# Shaping a nanobody against a HIT domain protein

The starting design was a nanobody that lay across several loops and a helical stretch of its target, a HIT domain-containing protein from the Microgenomates group.

Target sequence: MNDTSTGSVQDCVFCKIVAGEIPAKKEYEDNDILVFRDIHPKATIHLLIVPKKHIEQFADLVDDTWEIWLKMNKMAQELIASFELRKVGYRLVVNGAGAALIQHLHLHLLGEIEHTMDI

Starting nanobody: QWQLVESGGGLVQAGGSLRLSCTASGFTFSIEFMGWYRQTAGNEREWVALIYSGGIIYYADSVKGRFTISRDNAKNTVYLQMNSLKPEDTAVYYCTAFALNEGKRRLDFYWGQGTPVTVSS

Predicted starting complex, target first:
Amino acid sequence: MNDTSTGSVQDCVFCKIVAGEIPAKKEYEDNDILVFRDIHPKATIHLLIVPKKHIEQFADLVDDTWEIWLKMNKMAQELIASFELRKVGYRLVVNGAGAALIQHLHLHLLGEIEHTMDI
Amino acid sequence: QWQLVESGGGLVQAGGSLRLSCTASGFTFSIEFMGWYRQTAGNEREWVALIYSGGIIYYADSVKGRFTISRDNAKNTVYLQMNSLKPEDTAVYYCTAFALNEGKRRLDFYWGQGTPVTVSS
Repeated sequence: MNDTSTGSVQDCVFCKIVAGEIPAKKEYEDNDILVFRDIHPKATIHLLIVPKKHIEQFADLVDDTWEIWLKMNKMAQELIASFELRKVGYRLVVNGAGAALIQHLHLHLLGEIEHTMDI
Repeated sequence: QWQLVESGGGLVQAGGSLRLSCTASGFTFSIEFMGWYRQTAGNEREWVALIYSGGIIYYADSVKGRFTISRDNAKNTVYLQMNSLKPEDTAVYYCTAFALNEGKRRLDFYWGQGTPVTVSS
């Protein structure tokens, strides 16, 4: 009998990566956030910045989780500097609801983008 | 109408070998990774070996050097060669695929039925 699972903390792939139940190429980790490489990069540099706390989407942010979002964005700025992306271009993307394939808040950092596609 | 069809489990003496296979069918969109988890009584499933669509392979520390995962893309089949088996490898082994849900717009885990492996001392 085949089984599928969706959308809960127990079934969340990013929660499993945070817990060490699924391996990933980690770039940075602290008590609040994890940064790891996307396995299907859309640019030369493609990092995922995620909160360790399971927050489903940007629209769910409240007072204490806003601090985590701030930290995630400060980390993105540090990564832009360390990878020297100001010289070549970068894009920060957050998808929510039906635009996201994984319902765990994640900030994409795409780097070495030489020109911008229409939005 | 996706399927994950597993085979190759069974009873083997310590030091022996088994080869598990898992064929995925009915997935009409990309599979991000396939691989094997295992579960012992009273414990949660733990990852054993994963192979990502880009070819990156991960092994749990407990199986490195003894287990080899491989994929035949033409047959959409993943193999787990298990050598030098130990009694602590006794578990139900589950094939998994992480792929787009039939309802689209979501990546989900898909699981086989599991195949028991018993390693006797």

All structures were computed and the effect of each substitution was inferred from how the predicted interface scored, so nothing here was measured. Numbering runs sequentially along each chain and follows no antibody scheme.

All three of the nanobody's binding loops (CDRs) took part. Glu32 in CDR1 and Ser53 in CDR2 hydrogen-bonded to target His40, while the binder's Trp47, Leu50 and Tyr58 gathered around target Pro23. CDR3 covered the target's hydrophobic Val13, Ile22, Leu101 and Ile102, and framework residues met its N-terminal tail. Each new design was built on, and compared with, the best one so far, called the template.

## CDR3 and its neighbours in CDR1 and CDR2

The first design changed Glu32 to Asp, Phe98 to Leu and Asp108 to Lys. The original residues had touched target His40, Val13 and Thr6, respectively. Predicted affinity was essentially unchanged, and the starting design remained the template. The new side chains could not be placed reliably, and their effects may have been small or may have cancelled.

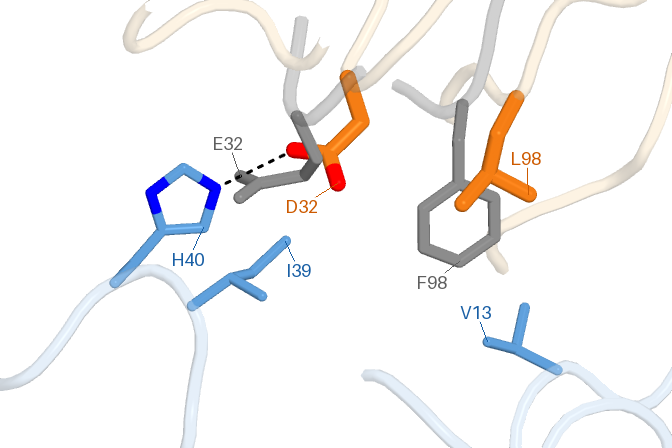
Glu32 to Asp and Phe98 to Leu, with old side chains in gray, new ones in orange, and target Val13, Ile39 and His40 in blue. In every panel, a dashed line is a polar contact in that particular model; the text counts only contacts that most of the models share.

Next came Phe109 to Lys, replacing a CDR3 ring that rested against target Val13, Lys16 and Ile22. The modelled interaction got weaker. No dependable pose emerged, but a positive charge would plausibly sit poorly beside hydrophobic residues and another lysine.

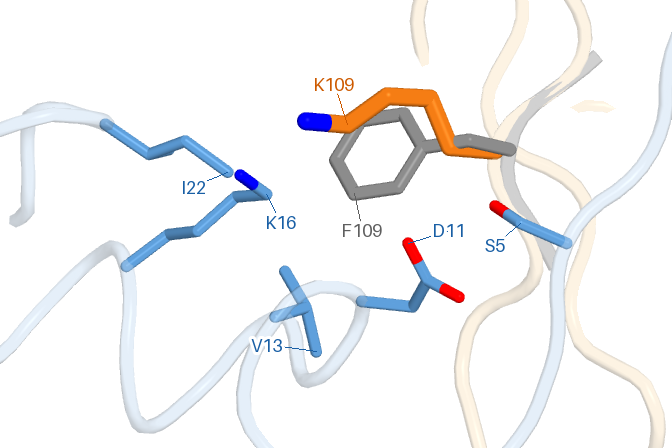
Phe109 to Lys, laid onto the earlier design's pose, with target Val13, Lys16 and Ile22.

Leu100 to Tyr altered a CDR3 residue that only grazed target Leu101. The result was a predicted gain, and this design became the template. The tyrosine packed against Leu101, suggesting that its larger ring filled space the leucine could not reach. Elsewhere, binder Trp47 gained a hydrogen bond to the backbone of target Gly20, while binder Leu107 lost its backbone hydrogen bond with target Leu101.

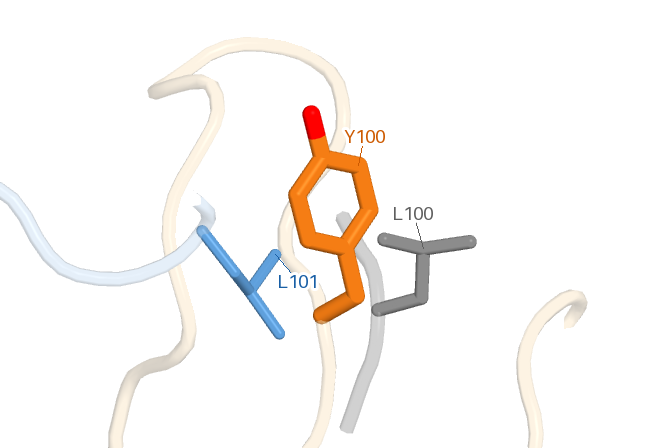
Leu100 to Tyr beside target Leu101.

Glu32 to Met, Leu107 to Phe and Asp108 to Val were then made together. In the template, Glu32 bonded to target His40, Leu107 lay against target Leu101 and Ile102, and Asp108 touched target Thr6. Predicted affinity was far lower. The pose was uncertain, and although methionine could not have replaced the glutamate's hydrogen bond, no single substitution could be blamed.

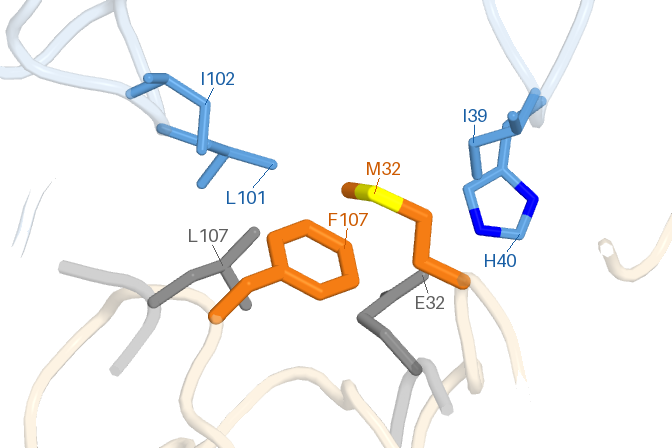
Leu107 to Phe and Glu32 to Met, with target Ile39, His40, Leu101 and Ile102.

The same positions, with the same target partners, were changed again as Glu32 to Thr, Leu107 to Phe and Asp108 to Asn. This design scored below the template and gave no trustworthy structure. Threonine may have been too short to reach target His40, though the other substitutions could also have mattered.

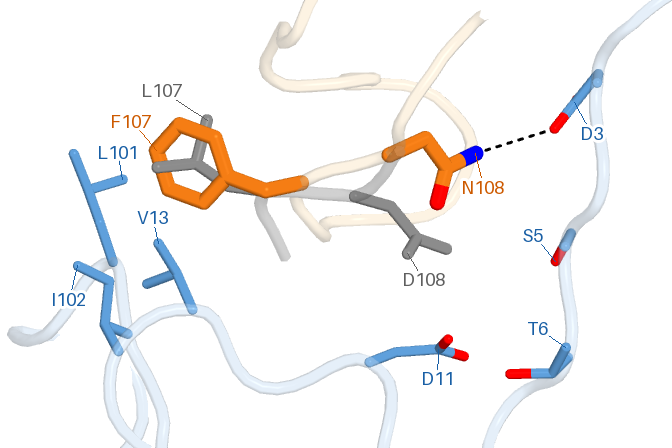
Leu107 to Phe and Asp108 to Asn, with target residues including Thr6, Leu101 and Ile102.

Another design combined Glu32 to Tyr, Tyr100 to Phe and Leu107 to Tyr, altering the binder's contacts with target His40, Leu101 and Ile102. A large predicted loss followed. Bulky rings at 32 and 107 might have been hard to accommodate, but the geometry was too uncertain to tell.

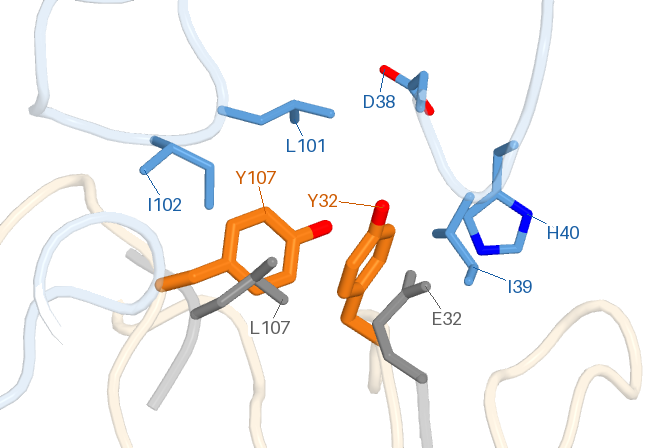
Glu32 to Tyr and Leu107 to Tyr, with target residues including His40, Leu101 and Ile102.

Asp108 to Thr changed only the CDR3 residue lying against target Thr6. Predicted affinity fell, and the pose was unresolved. One possibility is that threonine, which branches close to the backbone, disturbed the shape of the loop.

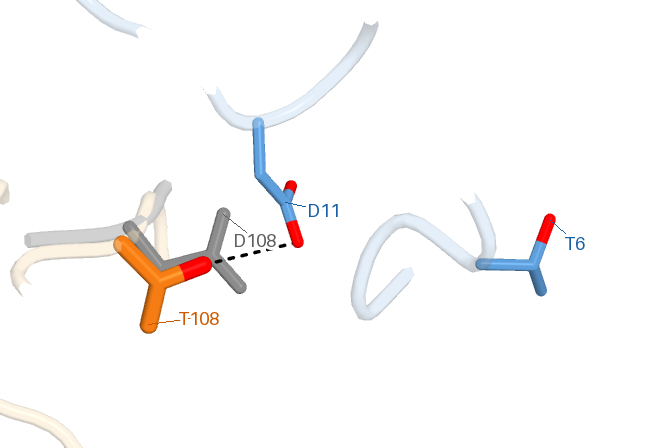
Asp108 to Thr near target Thr6 and Asp11.

Glu32 to Tyr, Tyr58 to Ile and Leu107 to Asp spanned all three CDRs. The old residues had met target His40, Pro23 and the Leu101–Ile102 pair, respectively. The modelled interaction became much weaker, with no reliable placement. A carboxylate facing hydrophobic side chains was one plausible cost among several.

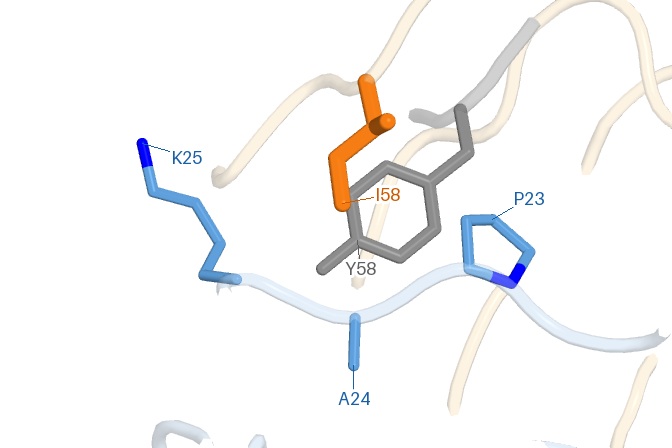
Tyr58 to Ile beside target Pro23, Ala24 and Lys25.

The next design carried Glu32 to Val, Leu107 to Met and Tyr110 to Phe. Glu32 and Leu107 had the partners just described, whereas Tyr110 made no lasting contact in the template. The design scored far below the template. Its contacts could not be established, although valine's side chain had no means of hydrogen-bonding to target His40.

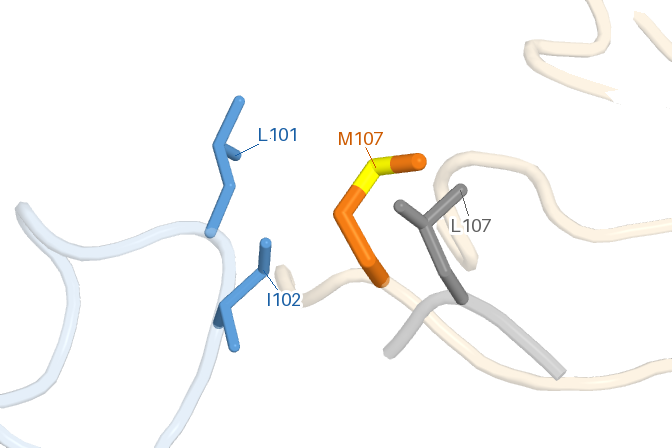
Leu107 to Met beside target Leu101 and Ile102.

Asp108 to Gln returned to the residue against target Thr6. It scored about level with the template and was not kept. Glutamine found no regular partner, and binder Trp47 lost its bond to target Gly20. Meanwhile, binder Phe33, Leu50 and Arg106 gained contacts with target Val13, Ile22 and Gln103, respectively, which may have compensated. A negative charge at 108 therefore seemed dispensable.

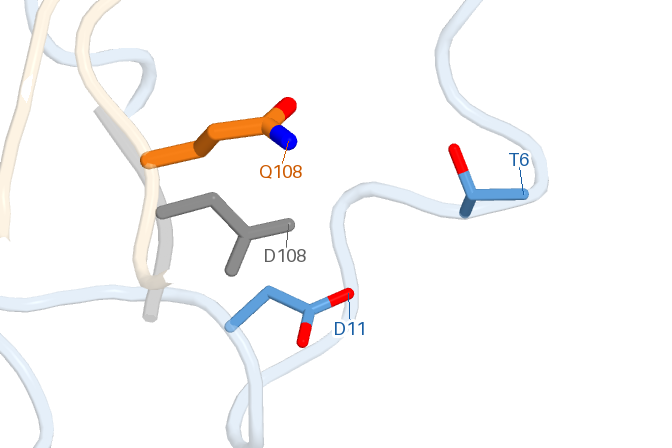
Asp108 to Gln near target Thr6 and Asp11.

Ser53 to Asp, Tyr100 to Phe and Asp108 to Lys followed. In the template, Ser53 only brushed target His40, while Tyr100 and Asp108 rested on target Leu101 and Thr6. This combination brought a predicted loss, so the template still differed from the start only by Tyr100. Without a dependable pose, the contacts offered no explanation.

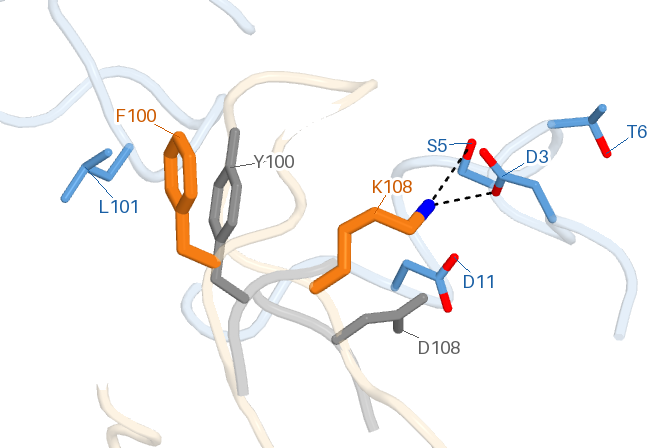
Asp108 to Lys and Tyr100 to Phe, with target residues including Thr6, Asp11 and Leu101.

## Around target Ile22 and Pro23

Tyr58 to Phe removed the hydroxyl from a CDR2 ring that lay on target Pro23. Predicted affinity was higher, making this the new template. The binder shifted its pose, and Phe58 touched target Ala24 and Lys25 as well as Pro23. With no hydroxyl to bury, the ring probably settled more closely along this loop.

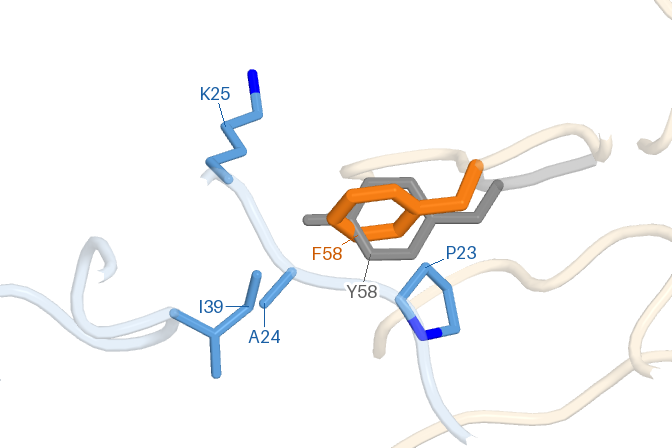
Tyr58 to Phe, with target Pro23, Ala24, Lys25 and Ile39.

Phe33 to Tyr added a hydroxyl to a CDR1 ring that now packed against target Ile22. The predicted loss was large. The new ring could not be located with confidence, but its hydroxyl may have been crowded or buried without a hydrogen-bond partner.

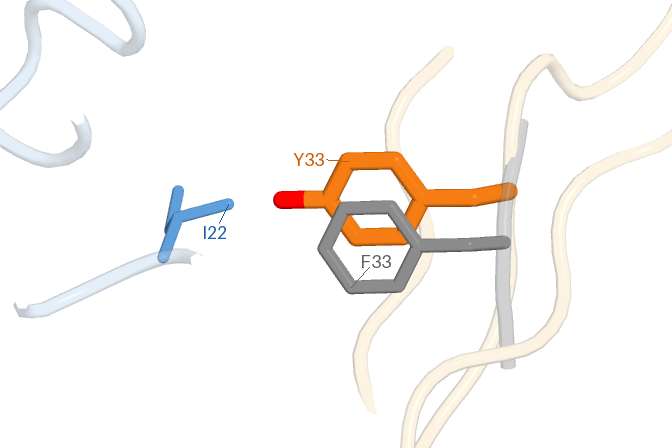
Phe33 to Tyr beside target Ile22.

## Target His40 and the patch around Leu101

Glu32 to Asp, this time alone, shortened a side chain that both hydrogen-bonded to target His40 and packed against it. The design scored below the template. Aspartate kept the bond but lost the packing, which suggested that glutamate's extra length was useful in this pose. Binder Glu44 also came close to target Glu21, a potentially repulsive pairing.

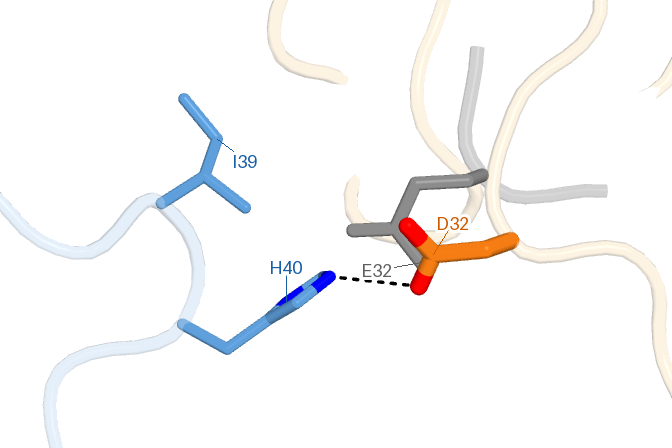
Glu32 to Asp beside target Ile39 and His40.

Leu107 to Phe was also made alone, replacing a leucine that by now barely reached target Asp11 and Ile102. The modelled interaction got stronger, and Phe107 entered the template. The ring packed on target Leu101 and Ile102, probably covering this hydrophobic patch more fully. The same substitution had appeared in two losing combinations, where its companions or the earlier pose may have hidden its value.

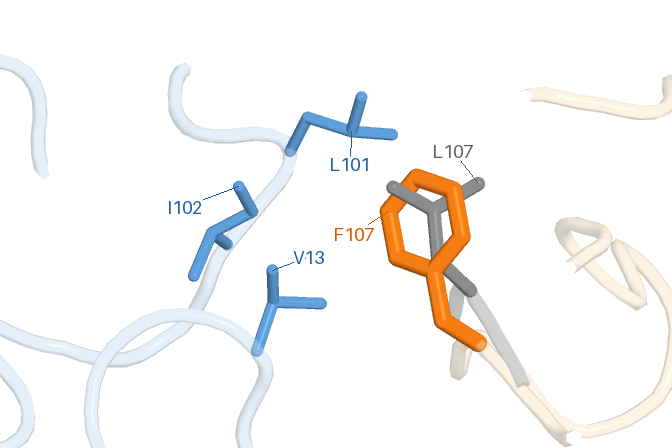
Leu107 to Phe, with target Val13, Leu101 and Ile102.

Ser53 to Asp, Gly54 to Asn and Phe98 to Leu came as a set. Ser53 had lightly touched target His40, Gly54 had no consistent contact, and Phe98 had lain against target Val13 and Ile22. The design scored above the template and replaced it. Asp53 and Asn54 both hydrogen-bonded to His40, and Asn54 also packed on it and bonded to the backbone of target Ile39. Leu98 retained the Val13 contact. The new polar network plausibly outweighed the packing lost at binder positions 32, 33 and 98, but the substitutions' contributions were not separated.

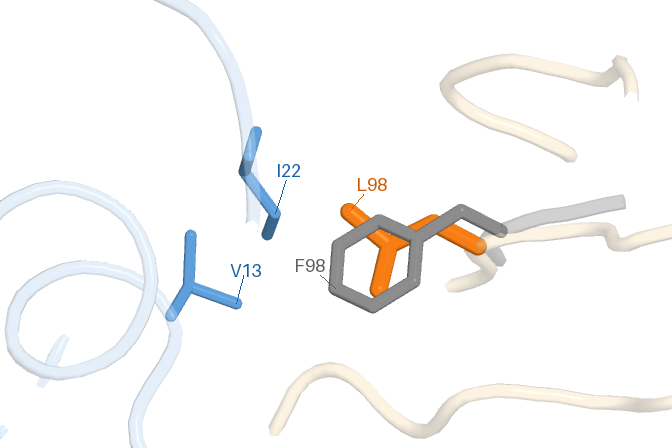
Phe98 to Leu beside target Val13 and Ile22.

Phe107 to Arg replaced a ring that now touched target Val13, Leu101 and Ile102. Predicted affinity dropped sharply, and the template kept Phe107. Arginine still reached Val13 and Ile102 but not Leu101, and binder Glu32 lost its hydrogen bond to target His40. A charged group was probably a poor match for this nonpolar surface.

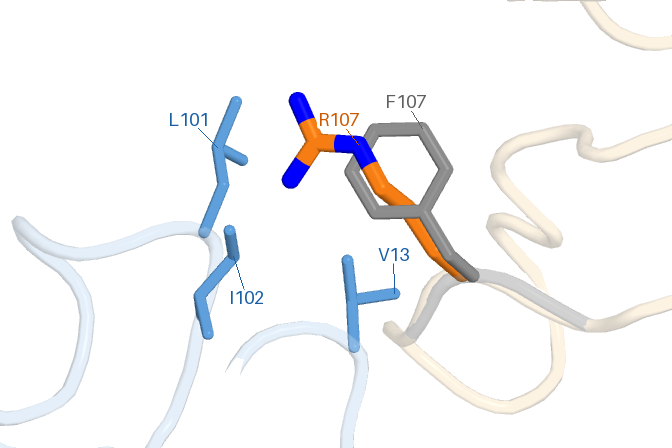
Phe107 to Arg, with target Val13, Leu101 and Ile102.

## The interface as a whole

The best design carried Ser53 to Asp, Gly54 to Asn, Tyr58 to Phe, Phe98 to Leu, Leu100 to Tyr and Leu107 to Phe. Its predicted affinity was far higher than that of the starting design, and its interface was modelled with confidence.

Final nanobody: QWQLVESGGGLVQAGGSLRLSCTASGFTFSIEFMGWYRQTAGNEREWVALIYDNGIIFYADSVKGRFTISRDNAKNTVYLQMNSLKPEDTAVYYCTALAYNEGKRRFDFYWGQGTPVTVSS

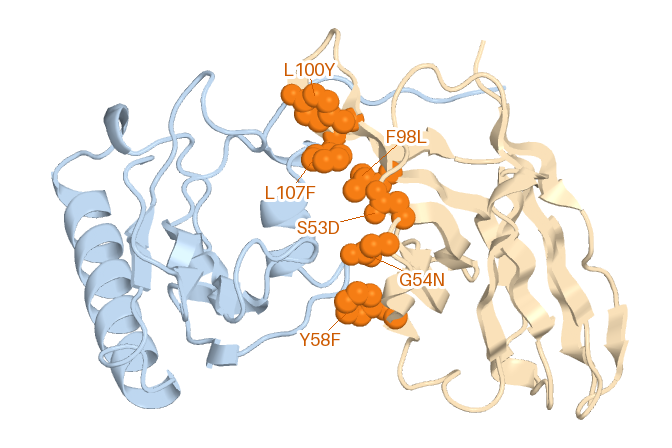
The final complex, with the target in pale blue, the binder in pale orange, and side chains that differ from the start as orange spheres.

The predictions favored hydrophobic rings over the target's nonpolar surfaces: binder Tyr100 and Phe107 at the Leu101–Ile102 patch, Phe58 along the Pro23 loop, and Phe109 against Lys16 and Ile22. Leucine at binder position 98 sufficed against target Val13. Around target His40 they favored hydrogen-bonding side chains, with glutamate kept at 32 and joined by Asp53 and Asn54, whose gain was seen only together with Leu98.

They disfavored arginine at 107, lysine at 109, an added hydroxyl at 33 or 58, and shortening Glu32 on its own, and no design that changed Asp108 improved on its template. The preferred binder kept charge away from the target's hydrophobic patches and gathered polar groups around its His40.